Varying a minibinder against a dienelactone hydrolase family protein

The target was a dienelactone hydrolase family protein from Weeksellaceae, possibly just one domain of it.

Target sequence: MALPELIKKITTEYPEIDKNRIYLVGYSMGASTAQDLLNIAPETFAAIVSIAGVPNFSNLNTIRNKKIWLIHGGEDNENPYAGSEVLYKKLKGNKNLLFTTYTYLNHNNITIPFLLNDEIPKWLFGKRK

Starting binder sequence: MKIILEIEKPNHRILLFAEDDDGGVLFIILRKNSGDDDDDVEDDPKKARLIFRKAFFNGAKLN

Every structure and every effect on binding described here came from computational prediction, and none was measured.

In the E19→L and D44→E variant, the binder's predicted hold on the target was about the same. The binder's loop residue E19 had rested against target M29, whereas leucine only grazed target L3. On the binder's helix, glutamate lay against target F125 just as aspartate had. Both substitutions were left behind.

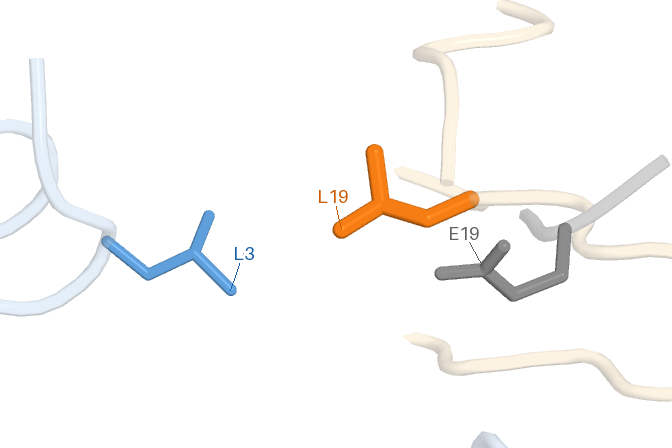
E19→L near target L3, with the old binder laid onto the new pose, the old side chain in gray, the new one in orange and target residues in blue. These views use one predicted model apiece and draw its polar contacts as dashes; only those that persist from model to model count as bonds in the text.

Think of E19→F with R53→K as a neutral change for modelled binding. Phenylalanine gave up target M29 and found no stable partner, while the shorter lysine on the binder's helix hardly reached target L115, which arginine had leaned on. The pair was not kept, though it suggested that neither original contact was essential.

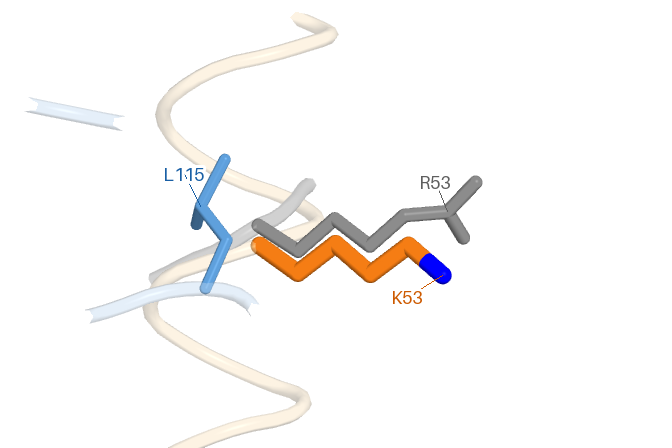
R53→K beside target L115.

The substitution N33→K left the predicted stability of the complex essentially unchanged. In this binder loop, asparagine made a backbone hydrogen bond with target E16 and touched D18. Lysine kept both, added a hydrogen bond to the backbone of target P15 and lay along E16 and I17. The extra contacts brought no clear benefit, so the starting sequence remained the best design so far.

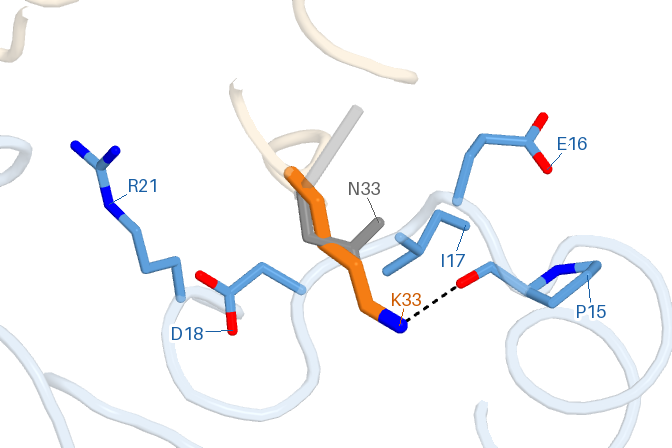
N33→K with target P15, E16, I17, D18 and R21.

With R31→A, the binder was expected to hold the target about as well as before. Position 31 lies on the binder's third strand, which pairs with the edge of the target's sheet. Arginine had covered target Y23 and F125, but also put its positive charge near target R21. Alanine lost the aromatic contacts and the charge clash while retaining backbone hydrogen bonds to target D18 and R21. Loss and relief may have cancelled, or the backbone may simply matter most here. Arginine stayed.

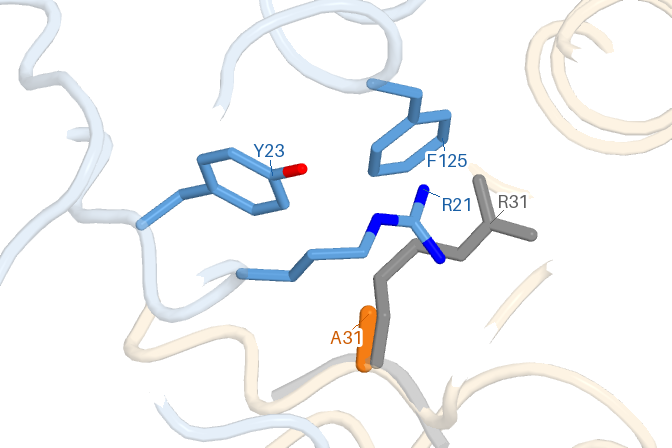
R31→A with target R21, Y23 and F125.

L26→W was a downgrade to predicted binding. On that same binder strand, leucine had nestled among target L24, G30, T33 and A34, where a target strand meets a helix. With tryptophan, the complex could not be modelled with confidence, so there were no new contacts to read. Its broad, rigid ring was probably too much for the space, and it was rejected.

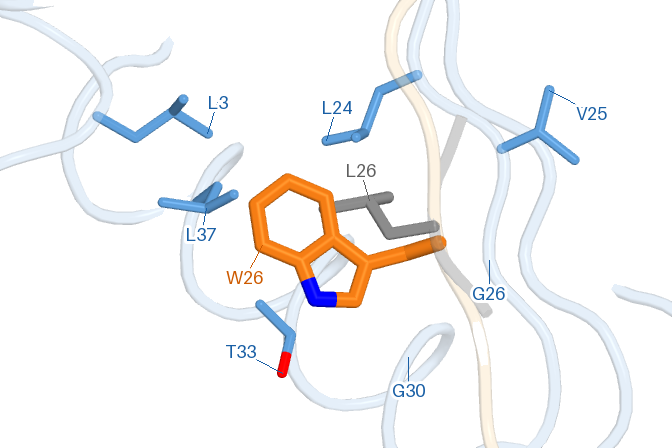
L26→W among target L3, L24, V25, G26, G30, T33 and L37.

Making F56→L had no clear effect on the computed stability of the complex. From the binder's helix, phenylalanine had reached target Y27, T111 and L115. The smaller leucine retained only L115, and the binder's neighboring F57 lost its own contact with that residue. An aromatic ring seemed dispensable here, but leucine offered no gain and was not adopted.

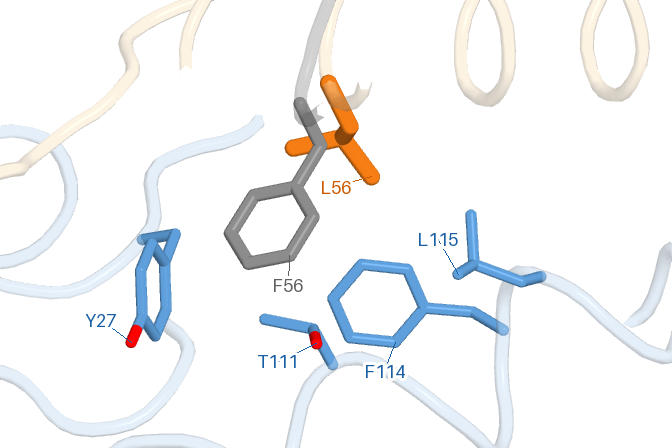
F56→L with target Y27, T111, F114 and L115.

In the L26→I and F52→V variant, the predicted hold on the target was far weaker. No reliable bound arrangement emerged. Isoleucine branches close to the backbone and may have fitted poorly where leucine met target L24 and G30. On the binder's helix, valine is probably too short to span target V25 and P121 as F52 had. Either or both could have been responsible, and both were discarded.

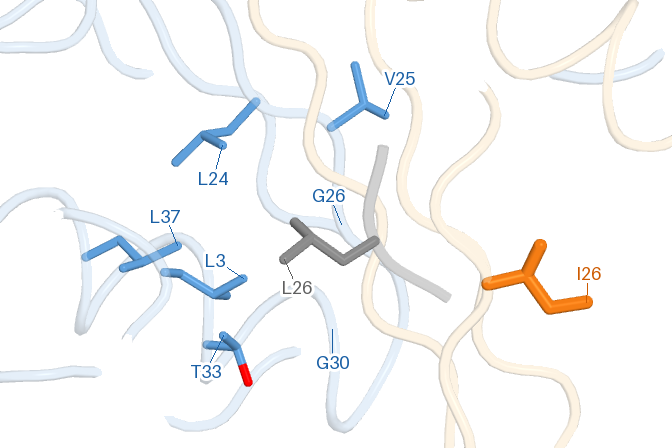
L26→I, with the variant laid onto the earlier design's pose, among target L3, L24, V25, G26, G30, T33 and L37.

Think of F17→M with I28→Y as a large downgrade to modelled binding. F17, on the binder's second strand, had touched target L3, while I28 on the third sat against the hydrophobic target residues I7 and L24. The variant's placement on the target was uncertain. A bulky tyrosine with a polar tip could plausibly disrupt that greasy patch, although its effect could not be separated from the methionine's. The pair was dropped.

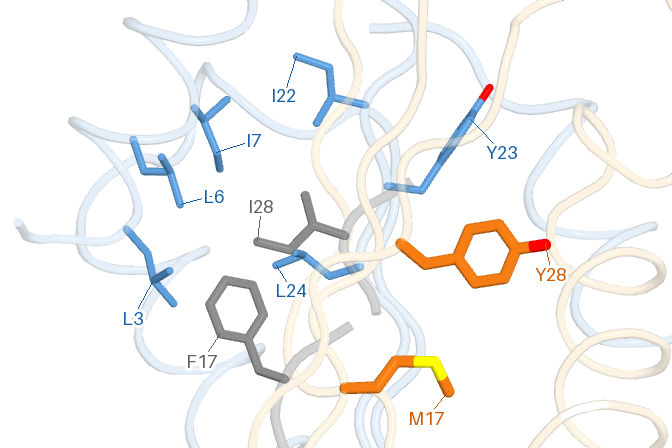
I28→Y and F17→M, with the variant laid onto the earlier design's pose, near target L3, L6, I7, I22, Y23 and L24.

Together, E19→D and A48→K left the modelled complex about as stable as it had been. Aspartate preserved the contact with target M29. On the binder's helix, lysine met target P121 and F125 as alanine had, presumably through the hydrocarbon part of its side chain. Position 48 evidently had room for something longer, but this variant was not carried forward.

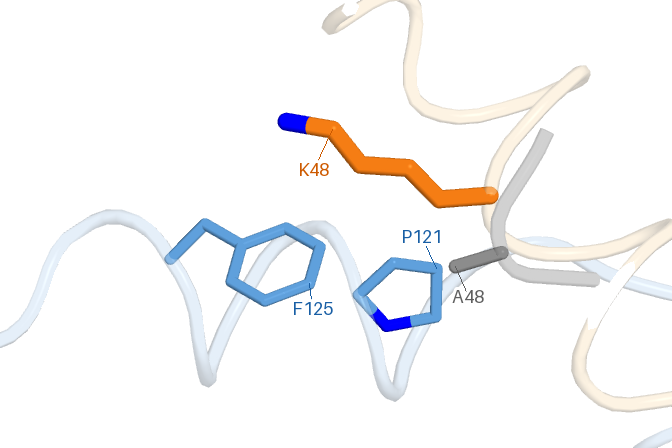
A48→K against target P121 and F125.

In the F17→W and N33→Y variant, the binder's expected grip hardly changed. Tryptophan lost phenylalanine's contact with target L3 without settling anywhere else, a hint that position 17 contributed little. Tyrosine kept the backbone hydrogen bond to target E16 and spread along E16, I17 and D18. Neither substitution was retained.

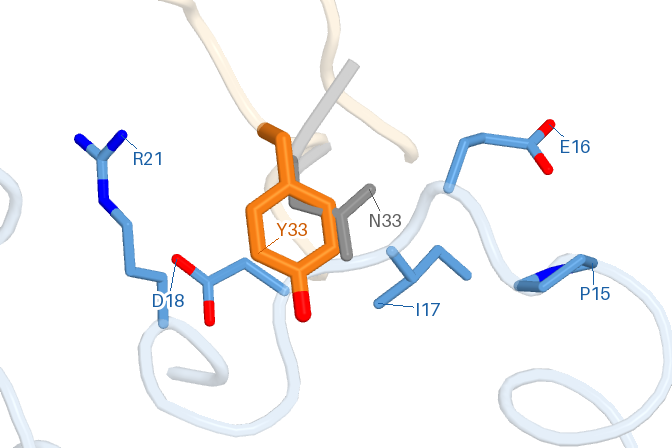
N33→Y with target P15, E16, I17, D18 and R21.

R31→M amounted to a neutral substitution for predicted binding. Methionine preserved the backbone hydrogen bonds and the packing against target R21, Y23 and F125, without arginine's positive charge. Since removing the charge while keeping the packing did not help, repulsion from target R21 was probably a small matter. The starting sequence was still the best design so far.

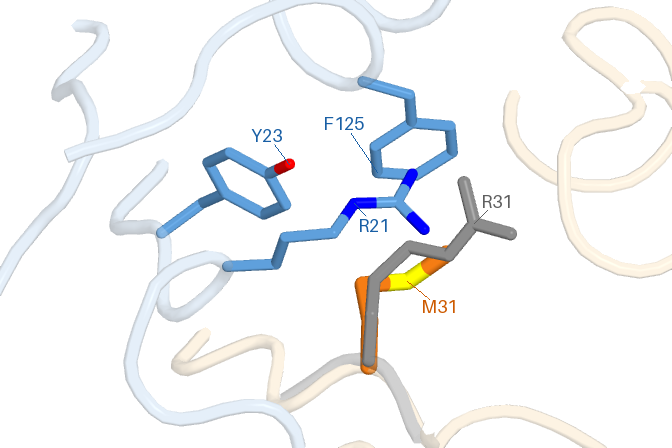
R31→M with target R21, Y23 and F125.

The combination of I28→K and I29→L was predicted to destabilize the complex severely. No trustworthy docking remained. The binder's I29 had hydrogen-bonded through its backbone to target Y23 and touched both Y23 and F125, and leucine is a fairly mild replacement. Lysine at 28, however, would bring a charge to target I7 and L24. That made it the likelier cause, though it was not tested alone, and both were rejected.

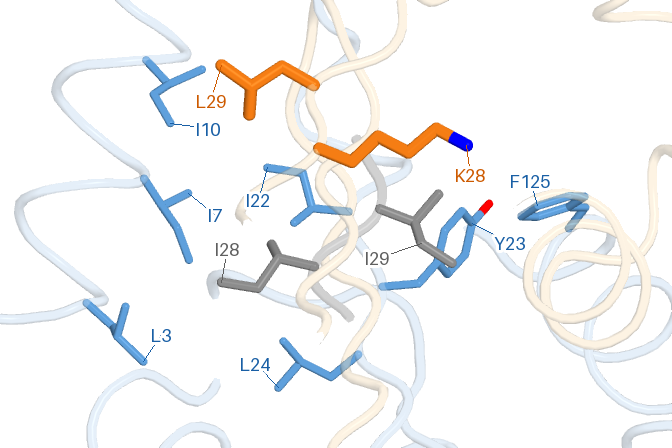
I29→L and I28→K, with the variant laid onto the earlier design's pose, near target L3, I7, I10, I22, Y23, L24 and F125.

With I28→V, the computed hold on the target stayed about level. Valine kept isoleucine's contacts with target I7 and L24 and also touched L3. Set beside the tyrosine and lysine variants, this suggested that the site suits a compact, branched, hydrophobic side chain. With no advantage for valine, isoleucine stayed.

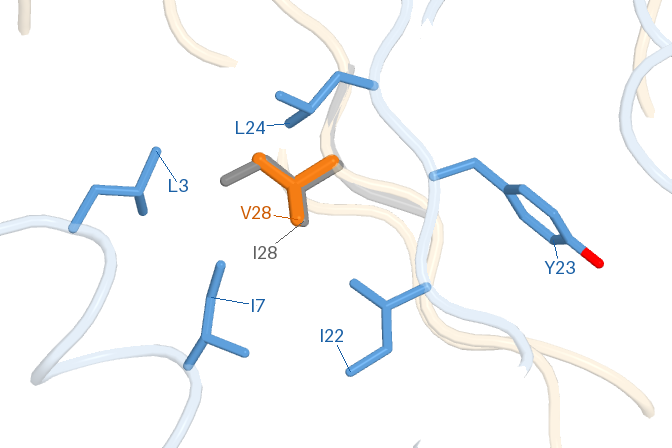
I28→V with target L3, I7, I22, Y23 and L24.

Think of P45→I with A48→L as an upgrade to predicted binding. Both sit on the binder's helix, facing the target's last helix. Isoleucine kept proline's contacts with target P121, K122 and F125 and extended to D118. Leucine met P121 and F125 as alanine had, but with more nonpolar surface, and the binder's F52 now reached target I120. Fuller hydrophobic packing probably explained the gain, though neither substitution could claim it alone. This became the best design so far.

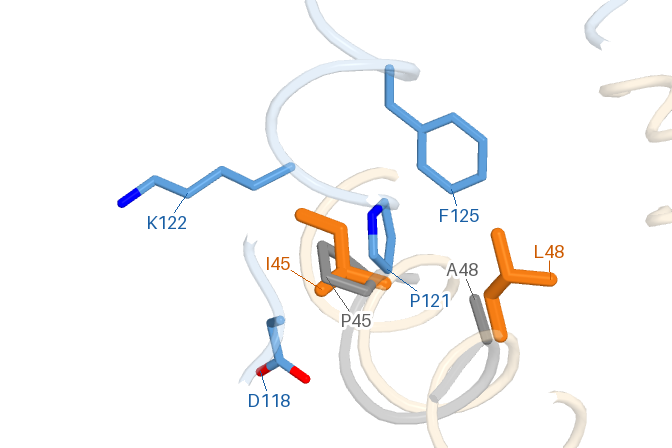
P45→I and A48→L with target D118, P121, K122 and F125.

Adding M1→W and L30→K greatly destabilized the modelled complex. The binder shifted on the target. At its N-terminus, methionine had touched target L3 and L6, and tryptophan retained only L3. The binder's L30 had sat against target I17 and I22, but lysine took over the former role of binder R31, bonding through its backbone to target D18 and R21 and lying against Y23 and F125. Binder L26 likewise took over F27's backbone pairing with target V25. The strand had apparently slipped by one residue, perhaps to keep the new charge out of a hydrophobic site, although the tryptophan may have contributed. Both were discarded.

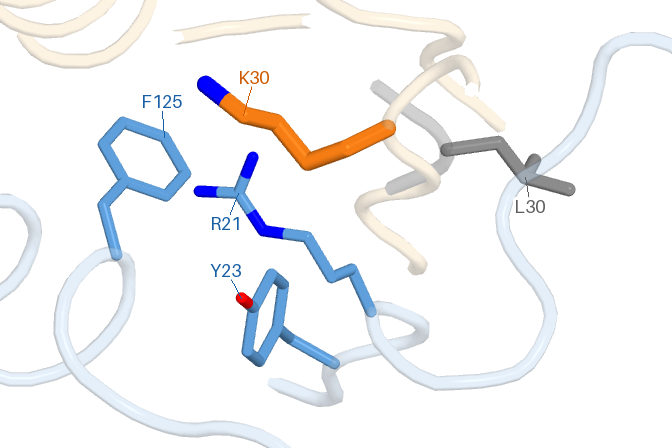
L30→K with target R21, Y23 and F125, with the old binder laid onto the new pose.

In the S34→A and D44→E variant, predicted binding matched the best design so far. At binder loop position 34, serine and alanine each just brushed target R21, while glutamate at 44 made less contact with target F125 than aspartate had. Both positions appeared peripheral, and the substitutions were not kept.

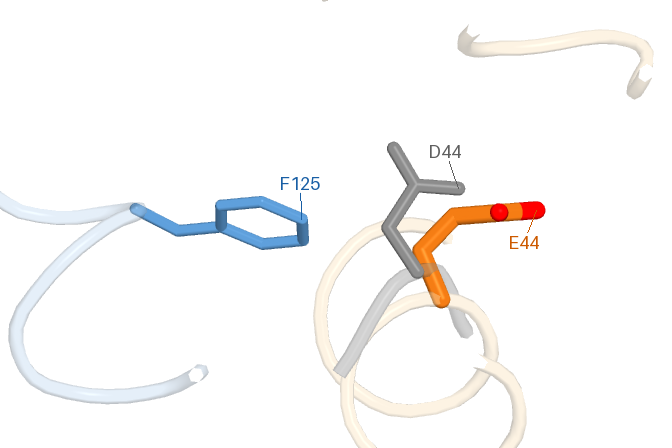
D44→E beside target F125.

L26→M was an upgrade to computed binding. Methionine kept leucine's contacts with target G30, T33 and A34, gave up L24 and reached G26 and L37. The binder's M1 also settled against target G30 and T33. Methionine is slender and flexible, so it could probably thread farther along the target helix, in a space that seemed unsuited to tryptophan and possibly isoleucine. It joined I45 and L48 in the best design so far.

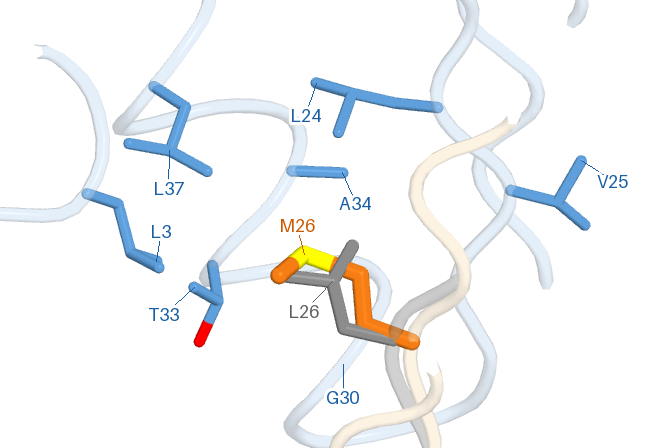
L26→M among target L3, L24, V25, G30, T33, A34 and L37.

Introducing N33→K with R49→K stabilized the predicted complex. Compared with asparagine, K33 lay more fully along the target's E16, I17 and D18 and hydrogen-bonded to the backbone of P15, putting a positive charge by an acidic loop. On the binder's helix, K49 touched target N117 and D118 just as arginine had. Binder R31 gained a hydrogen bond to the backbone of target F125, while I29 lost its contact with that residue. N33→K alone had been neutral in the starting design, so the gain could reflect K49, the pairing or the earlier substitutions, and the contacts did not settle which. Both were kept.

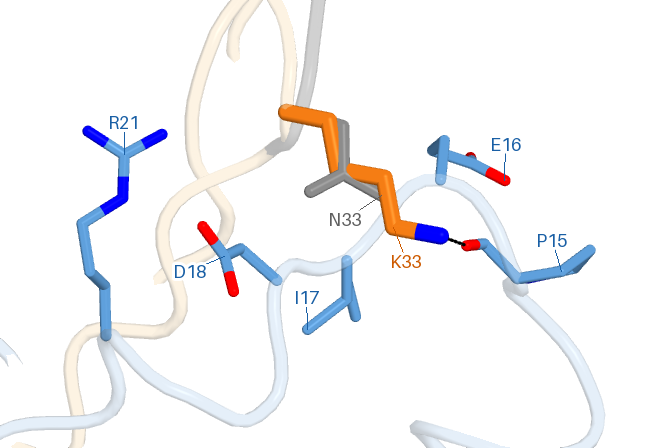
N33→K with target P15, E16, I17, D18 and R21.

That variant was the best overall. It carried L26→M, N33→K, P45→I, A48→L and R49→K, had a confidently modelled interface, and was predicted to bind far better than the starting design.

Final binder sequence: MKIILEIEKPNHRILLFAEDDDGGVMFIILRKKSGDDDDDVEDDIKKLKLIFRKAFFNGAKLN

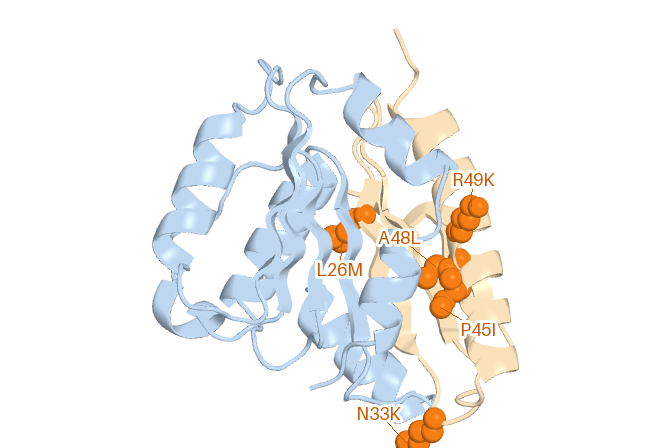
The whole final complex, with the target in pale blue, the binder in pale orange and side chains that differ from the start as orange spheres.

For this target, the predictions favor a binder strand, here positions 25 to 31, that pairs through its backbone with the target's sheet edge from R21 to Y27. One face of that strand should stay hydrophobic, with a flexible methionine at 26 for target G30, T33, A34 and L37, isoleucine or valine at 28 for target I7 and L24, and leucine at 30 for target I17 and I22. They also favor a binder helix that covers target P121 and F125 with isoleucine at 45 and leucine at 48, and keeps phenylalanine at 52 against target V25, I120 and P121. Lysines at binder positions 33 and 49 were favored together, beside target E16 and D118, while binder positions 17, 19, 31, 34, 44, 53 and 56 tolerated the changes tried.

The clearest thing to avoid is tryptophan at binder position 26. Tyrosine at 28, lysine at 28 or 30, and isoleucine at 26 with valine at 52 also look risky, bearing in mind that the large predicted losses all came from paired substitutions.